The target was a SirA family protein from Micrococcales, possibly one domain of a longer chain. The binder was a 91-residue helical minibinder. Both the complexes and the verdicts on binding described here were computed from models; none of it was measured at the bench.

Target sequence: MTVDARGLRCPIPVVRLARHVQELAPGDEVVVLASDPAAQWDIPAWARMKGHVCSAAEVTHDPWEVRFVVTVVS

Starting design: SSDSDIEEDLKFAVEFLKDLIKEAEDNEELMKDLKGLGSSFLALFAYIIKSQPDVFDEEQRKKVKEIYDYLTELFKDNPEFQAFIKEILEN

In the starting model, the binder's first two helices lay against the target. Helix 1 ran along the target helix holding I12, V15, A18 and R19, with F12, A13 and F16 on its hydrophobic face and D9 paired with R16 and R19. Farther along, D19 and E23 paired with K50. Helix 2 set L30, L34 and L37 near A45 and M49, D33 against R48, and F41 and L44 over P11. This design was the first template.

## Design 1: F12I, A13V

The design carrying F12I and A13V was predicted to underperform the template by a wide margin, so the template stayed. In the template, F12 on helix 1 packed against A18, R19 and Q22, and its neighbor A13 touched V15. With both mutations, the model no longer placed either side chain reliably. Isoleucine lacks phenylalanine's broad ring, which may have mattered, but the pair was not separated.

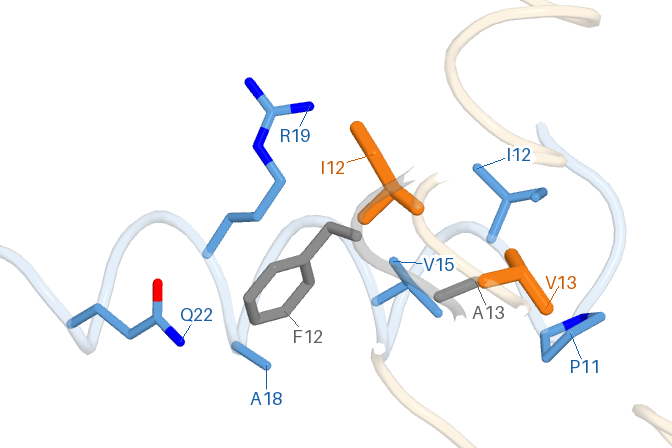
Close-up of F12I and A13V, with the old side chains in gray, the new ones in orange and target residues P11, I12, V15, A18, R19 and Q22 in blue. Here and below, any dashes link polar atoms that lie close in one sampled model; the text goes by what most predictions agree on, which may be fewer bonds.

## Design 2: G36N, F41R

Here G36N and F41R, both on helix 2, were assessed together, and predicted binding was far weaker than the template's. Neither was kept. F41 had packed on P11 and V15; R41 kept only P11. N36 lost the slight contact G36 had made with D42. A charged arginine probably suited the greasy V15 side poorly. L20 also let go of K50, and D33 of A45.

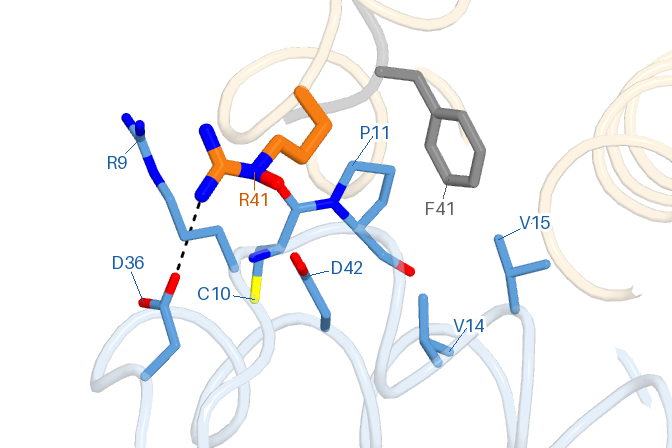
Close-up of F41R, with target residues R9, C10, P11, V14, V15, D36 and D42.

## Design 3: D9N, F12M

Predicted affinity after D9N and F12M stood far below the template's, and the template was unchanged. D9 had formed salt bridges with R16 and R19. N9 held I12 and a hydrogen bond to R16, but asparagine has no charge with which to pair with either arginine, a likely part of the loss. M12 kept R19 but gave up A18 and Q22. Nearby, E8 lost R19 and A13 lost V15.

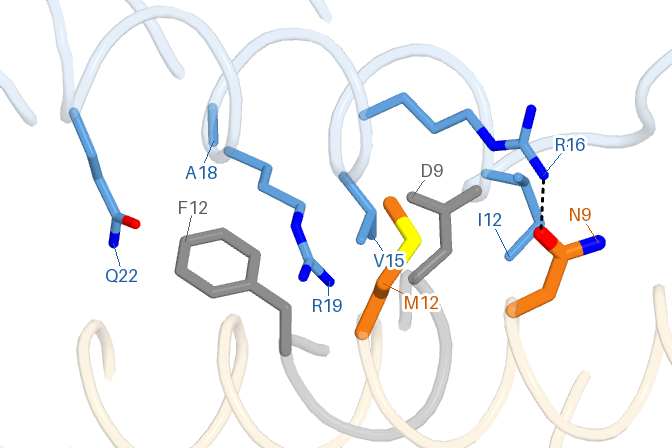
Close-up of D9N and F12M, with target residues I12, V15, R16, A18, R19 and Q22.

## Design 4: D5Q, G36I

Carrying D5Q and G36I, the modeled complex appeared more stable than the template, and both mutations were carried forward. D5, near the start of helix 1, had only grazed R16 and R19; Q5 packed on R16 and hydrogen-bonded to it. On helix 2, I36 put a hydrophobic side chain against W41 and A45, where glycine had offered almost nothing. The added contacts plausibly helped, though their shares could not be told apart.

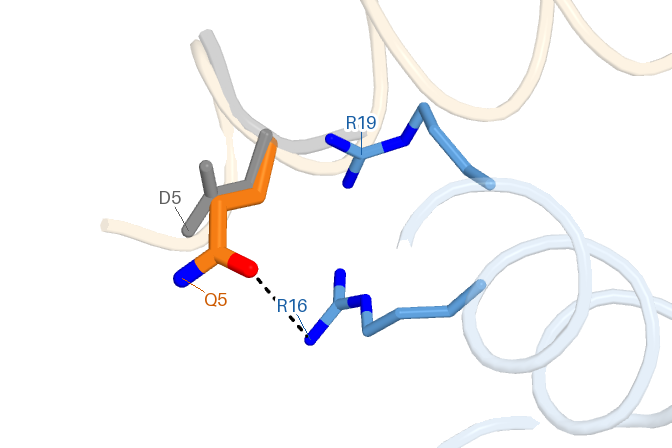
Close-up of D5Q, with target residues R16 and R19.

## Design 5: I6E, D33I

The design with I6E and D33I was predicted to underperform the new template, and it was set aside. I6 had brushed L8, I12 and R16; E6 only brushed R16. I33 still packed on A45, R48 and M49, as D33 had, but the salt bridge with R48 was gone. Isoleucine cannot replace that charge, which may explain part of the drop. D19 also lost its pairing with K50.

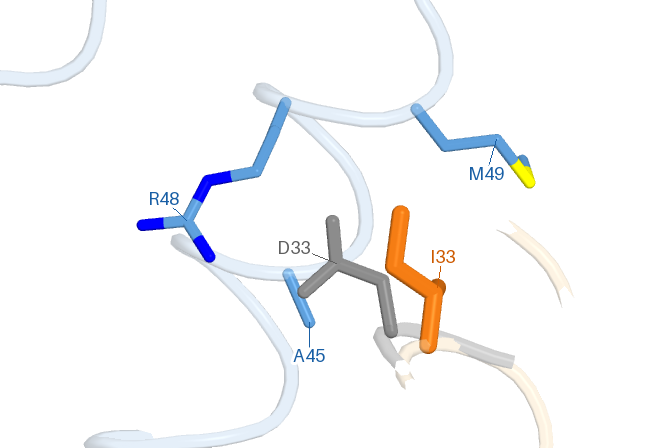
Close-up of D33I, with target residues A45, R48 and M49.

## Design 6: F16I, L20Y, L30M, L34H

This was the F16I, L20Y, L30M and L34H variant, and its predicted binding was far weaker than the template's, which remained in place. F16 had packed on A18 and W46, while L20, L30 and L34 had all leaned on M49. None of the replacements was confidently positioned in the model. Changing so much of one hydrophobic patch may have unsettled it, but nothing showed which mutation was responsible.

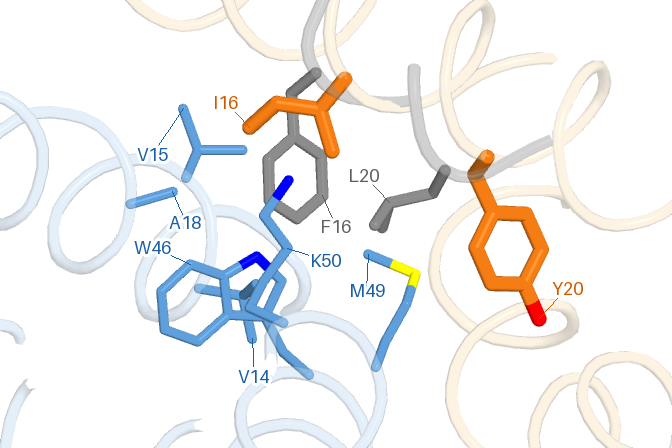
Close-up of F16I and L20Y, with target residues V14, V15, A18, W46, M49 and K50.

## Design 7: I6V, F12Y, D19Q, F41Y

Predicted affinity after I6V, F12Y, D19Q and F41Y stood far below that of the template, so none was adopted. Y12 held R19, reached V15 and hydrogen-bonded to Q22, but lost A18. V6 no longer touched the target steadily, and Y41 kept P11 without V15. Q19 lost the salt bridge D19 had made with K50, as expected of an uncharged side chain. The blame could not be divided.

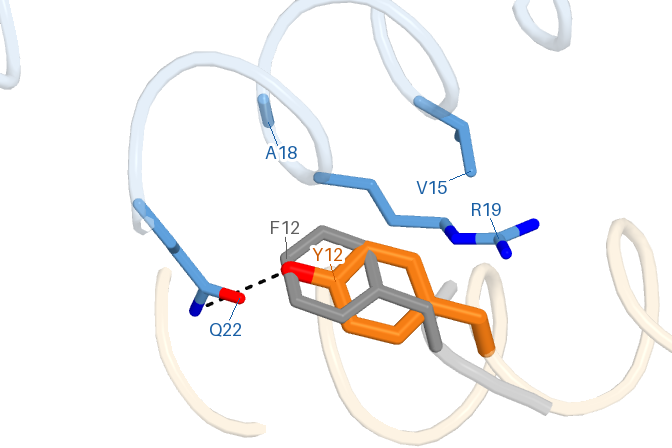
Close-up of F12Y, with target residues V15, A18, R19 and Q22.

## Design 8: I6L, S40H

With I6L and S40H in place, the modeled complex appeared about as stable as the template, which was retained. L6 packed on I12, firmer than the light touch of I6. H40, on helix 2, kept P11 and the hydrogen bond to D42 that S40 had made, and packed on D42 as well, though C10 was lost. Y47 gained R9, while L34 lost M49 and I36 lost A45. These changes may have offset one another.

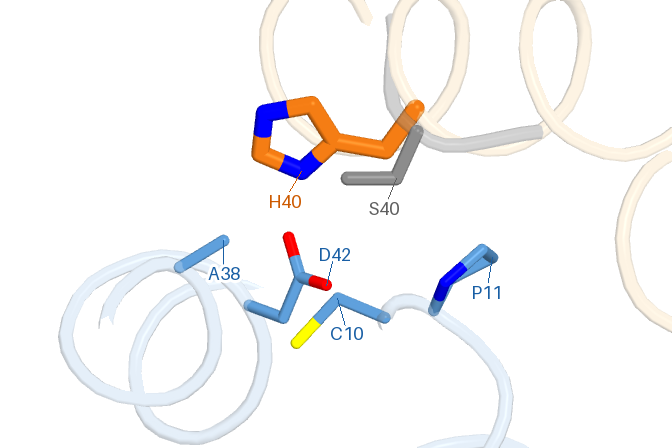
Close-up of S40H, with target residues C10, P11, A38 and D42.

## Design 9: F16E, S40H

The design with F16E and S40H was predicted to outperform the template, and both mutations were carried forward. F16 had packed on A18 and W46. E16 kept A18, hydrogen-bonded to W46 and formed a salt bridge with K50, while D19 and E23 gave up theirs. H40 sat as it had in the previous design. Since S40H had brought no clear change alongside I6L, E16 probably contributed, its negative charge suiting K50.

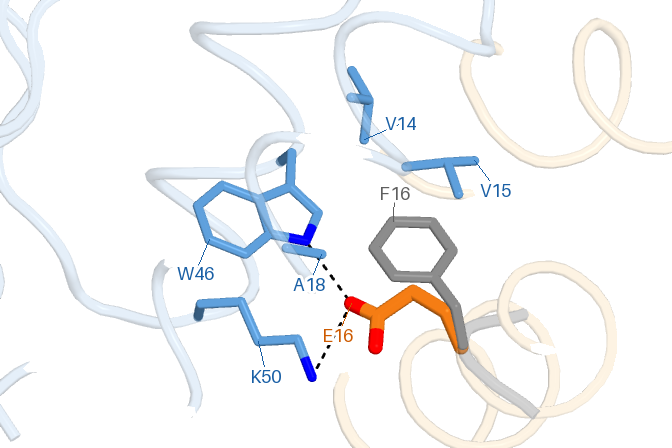
Close-up of F16E, with target residues V14, V15, A18, W46 and K50.

## Design 10: Q5W, D33Q

It was the Q5W and D33Q variant that was assessed next, and its predicted binding was weaker than the template's. Neither mutation was kept. Q5 had packed on R16; W5 merely brushed R19. Q33 stayed against A45 and M49 but lost the salt bridge with R48, since glutamine is polar yet uncharged. Either change could have contributed.

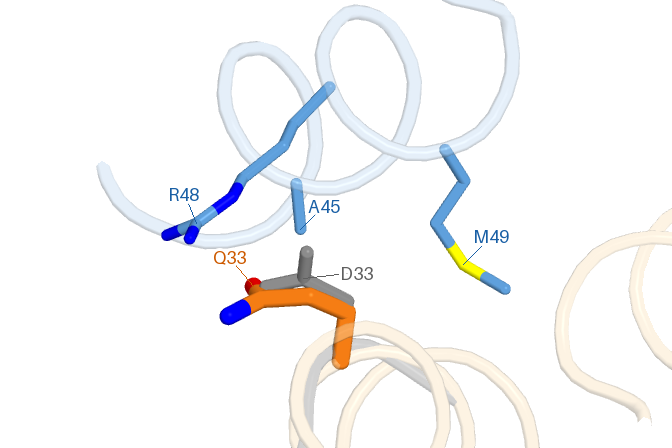
Close-up of D33Q, with target residues A45, R48 and M49.

## Design 11: E8Q, L30M

Predicted affinity after E8Q and L30M stood roughly level with the template's, and the template was left as it was. Q8 exchanged E8's salt bridge with R19 for a hydrogen bond, and M30 packed on M49 just as L30 had. Both replacements kept their target partners, which fits the small effect.

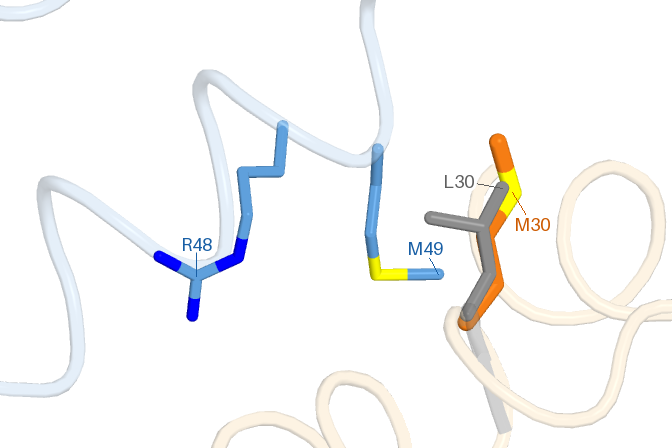
Close-up of L30M, with target residues R48 and M49.

## Design 12: A24L, D33M

Carrying A24L and D33M, the modeled complex appeared far less stable than the template, which stayed. L24 grazed M49 much as A24 had. M33 spread over W41, A45, R48 and M49, more surface than D33 had covered, but could not make the salt bridge with R48. E29 picked up that pairing, yet L37 lost A45 and Y47 lost R9. The missing charge at 33 may have hurt; the contacts did not fully explain so large a drop.

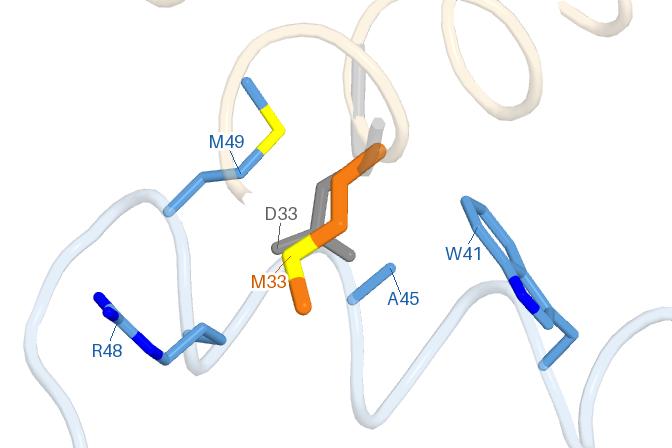
Close-up of D33M, with target residues W41, A45, R48 and M49.

## Design 13: E8D, K18L, L30K, K65P

The design with E8D, K18L, L30K and K65P was predicted to outperform the template, and all four mutations were carried forward. K30 kept its packing on M49 and added a hydrogen bond to that residue's backbone. D8 packed on R19 without E8's salt bridge. Positions 18 and 65 lay off the interface before and after. Elsewhere, D3 paired with R16, and Q5 hydrogen-bonded to R19 and H20. These extra polar contacts may have helped, but no single mutation could be credited.

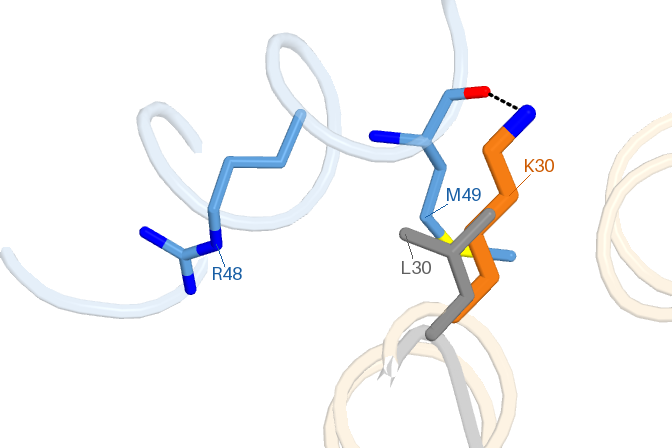
Close-up of L30K, with target residues R48 and M49.

## Design 14: I6F, E23M

This was the I6F and E23M variant, and its predicted binding was weaker than the template's, so the template held. F6 packed on I12, as I6 had, and M23 packed on K50. But D3 lost its salt bridge with R16, and Q5 its hydrogen bonds to R19 and H20. The bulkier ring at 6 may have disturbed these neighbors, though E23M was not ruled out.

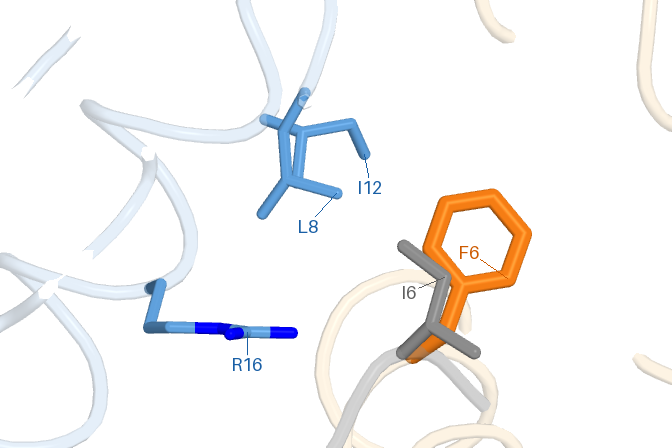
Close-up of I6F, with target residues L8, I12 and R16.

## Design 15: Y68F, E87H

Predicted affinity after Y68F and E87H stood about level with the template's, and neither was adopted. Y68 on helix 3 and E87 on helix 4 had no steady contact with the target, and nor did their replacements. Their distance from the interface probably explains the small effect.

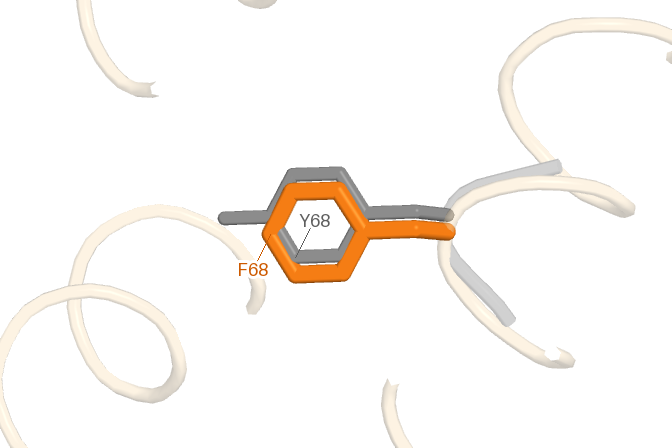
Close-up of Y68F, with no target residue close enough to be drawn.

## Design 16: D26N, M31K

Carrying D26N and M31K, the modeled complex appeared about as stable as the template, which was kept. D26, in a loop, and M31, on helix 2, made no steady target contact in either version. Even the new positive charge at 31 had no target partner, consistent with the flat result.

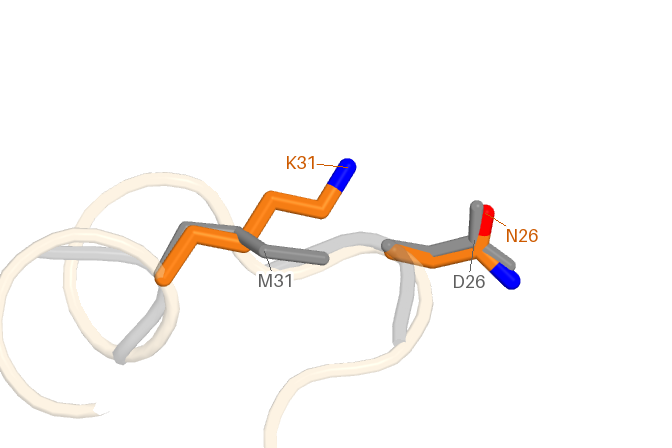
Close-up of D26N and M31K, with no target residue close enough to be drawn.

## The best design

The best design overall was the one that introduced E8D, K18L, L30K and K65P on top of D5Q, G36I, F16E and S40H. It was predicted to bind far better than the starting design.

Final design: SSDSQIEDDLKFAVEELLDLIKEAEDNEEKMKDLKILGSHFLALFAYIIKSQPDVFDEEQRKKVPEIYDYLTELFKDNPEFQAFIKEILEN

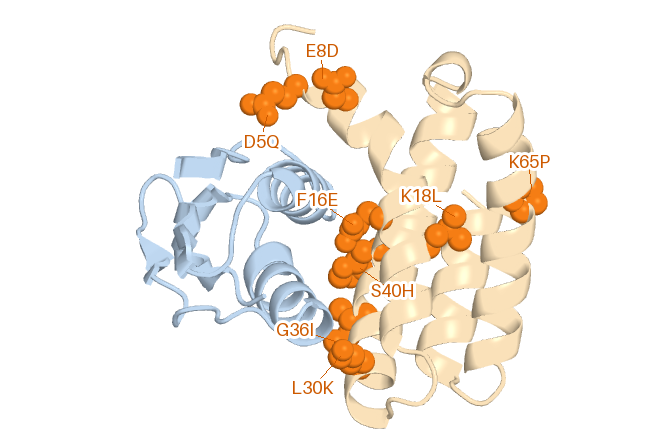
The whole final complex, with the target in pale blue, the binder in pale orange and the side chains that differ from the start as orange spheres.

## What this target wants from a binder

The predictions favor a binder whose first two helices match a surface that is both greasy and positively charged. On helix 1, they favor acid at position 9 for R16 and R19, and phenylalanine at 12 beside V15, A18, R19 and Q22. Isoleucine, methionine and tyrosine at 12 all came with large predicted losses, though always alongside other mutations. Glutamate at 16 suits W46 and K50, and glutamine at 5 suits R16, R19 and H20. Position 6 wants a modest aliphatic side chain against I12: leucine was tolerated, while glutamate, valine and phenylalanine appeared in weaker designs.

On helix 2, aspartate at 33 is the steadiest lesson. Isoleucine, glutamine and methionine each lost its salt bridge with R48, and each came in a design predicted to be worse, though never alone. Phenylalanine at 41 suits P11 and V15; arginine and tyrosine there lost V15. Position 30 needs reach to M49, which leucine, methionine and lysine can all provide, with lysine in the best design. Histidine at 40 fits P11 and D42, but its own benefit is unproven.

What to avoid, on these predictions, is trading away the acids that face R16, R19 and R48, shrinking or recasting the aromatic side chains at 12 and 41, or changing several hydrophobic contacts at once. Mutations far from the interface, such as those at 68 and 87, had little predicted effect on binding.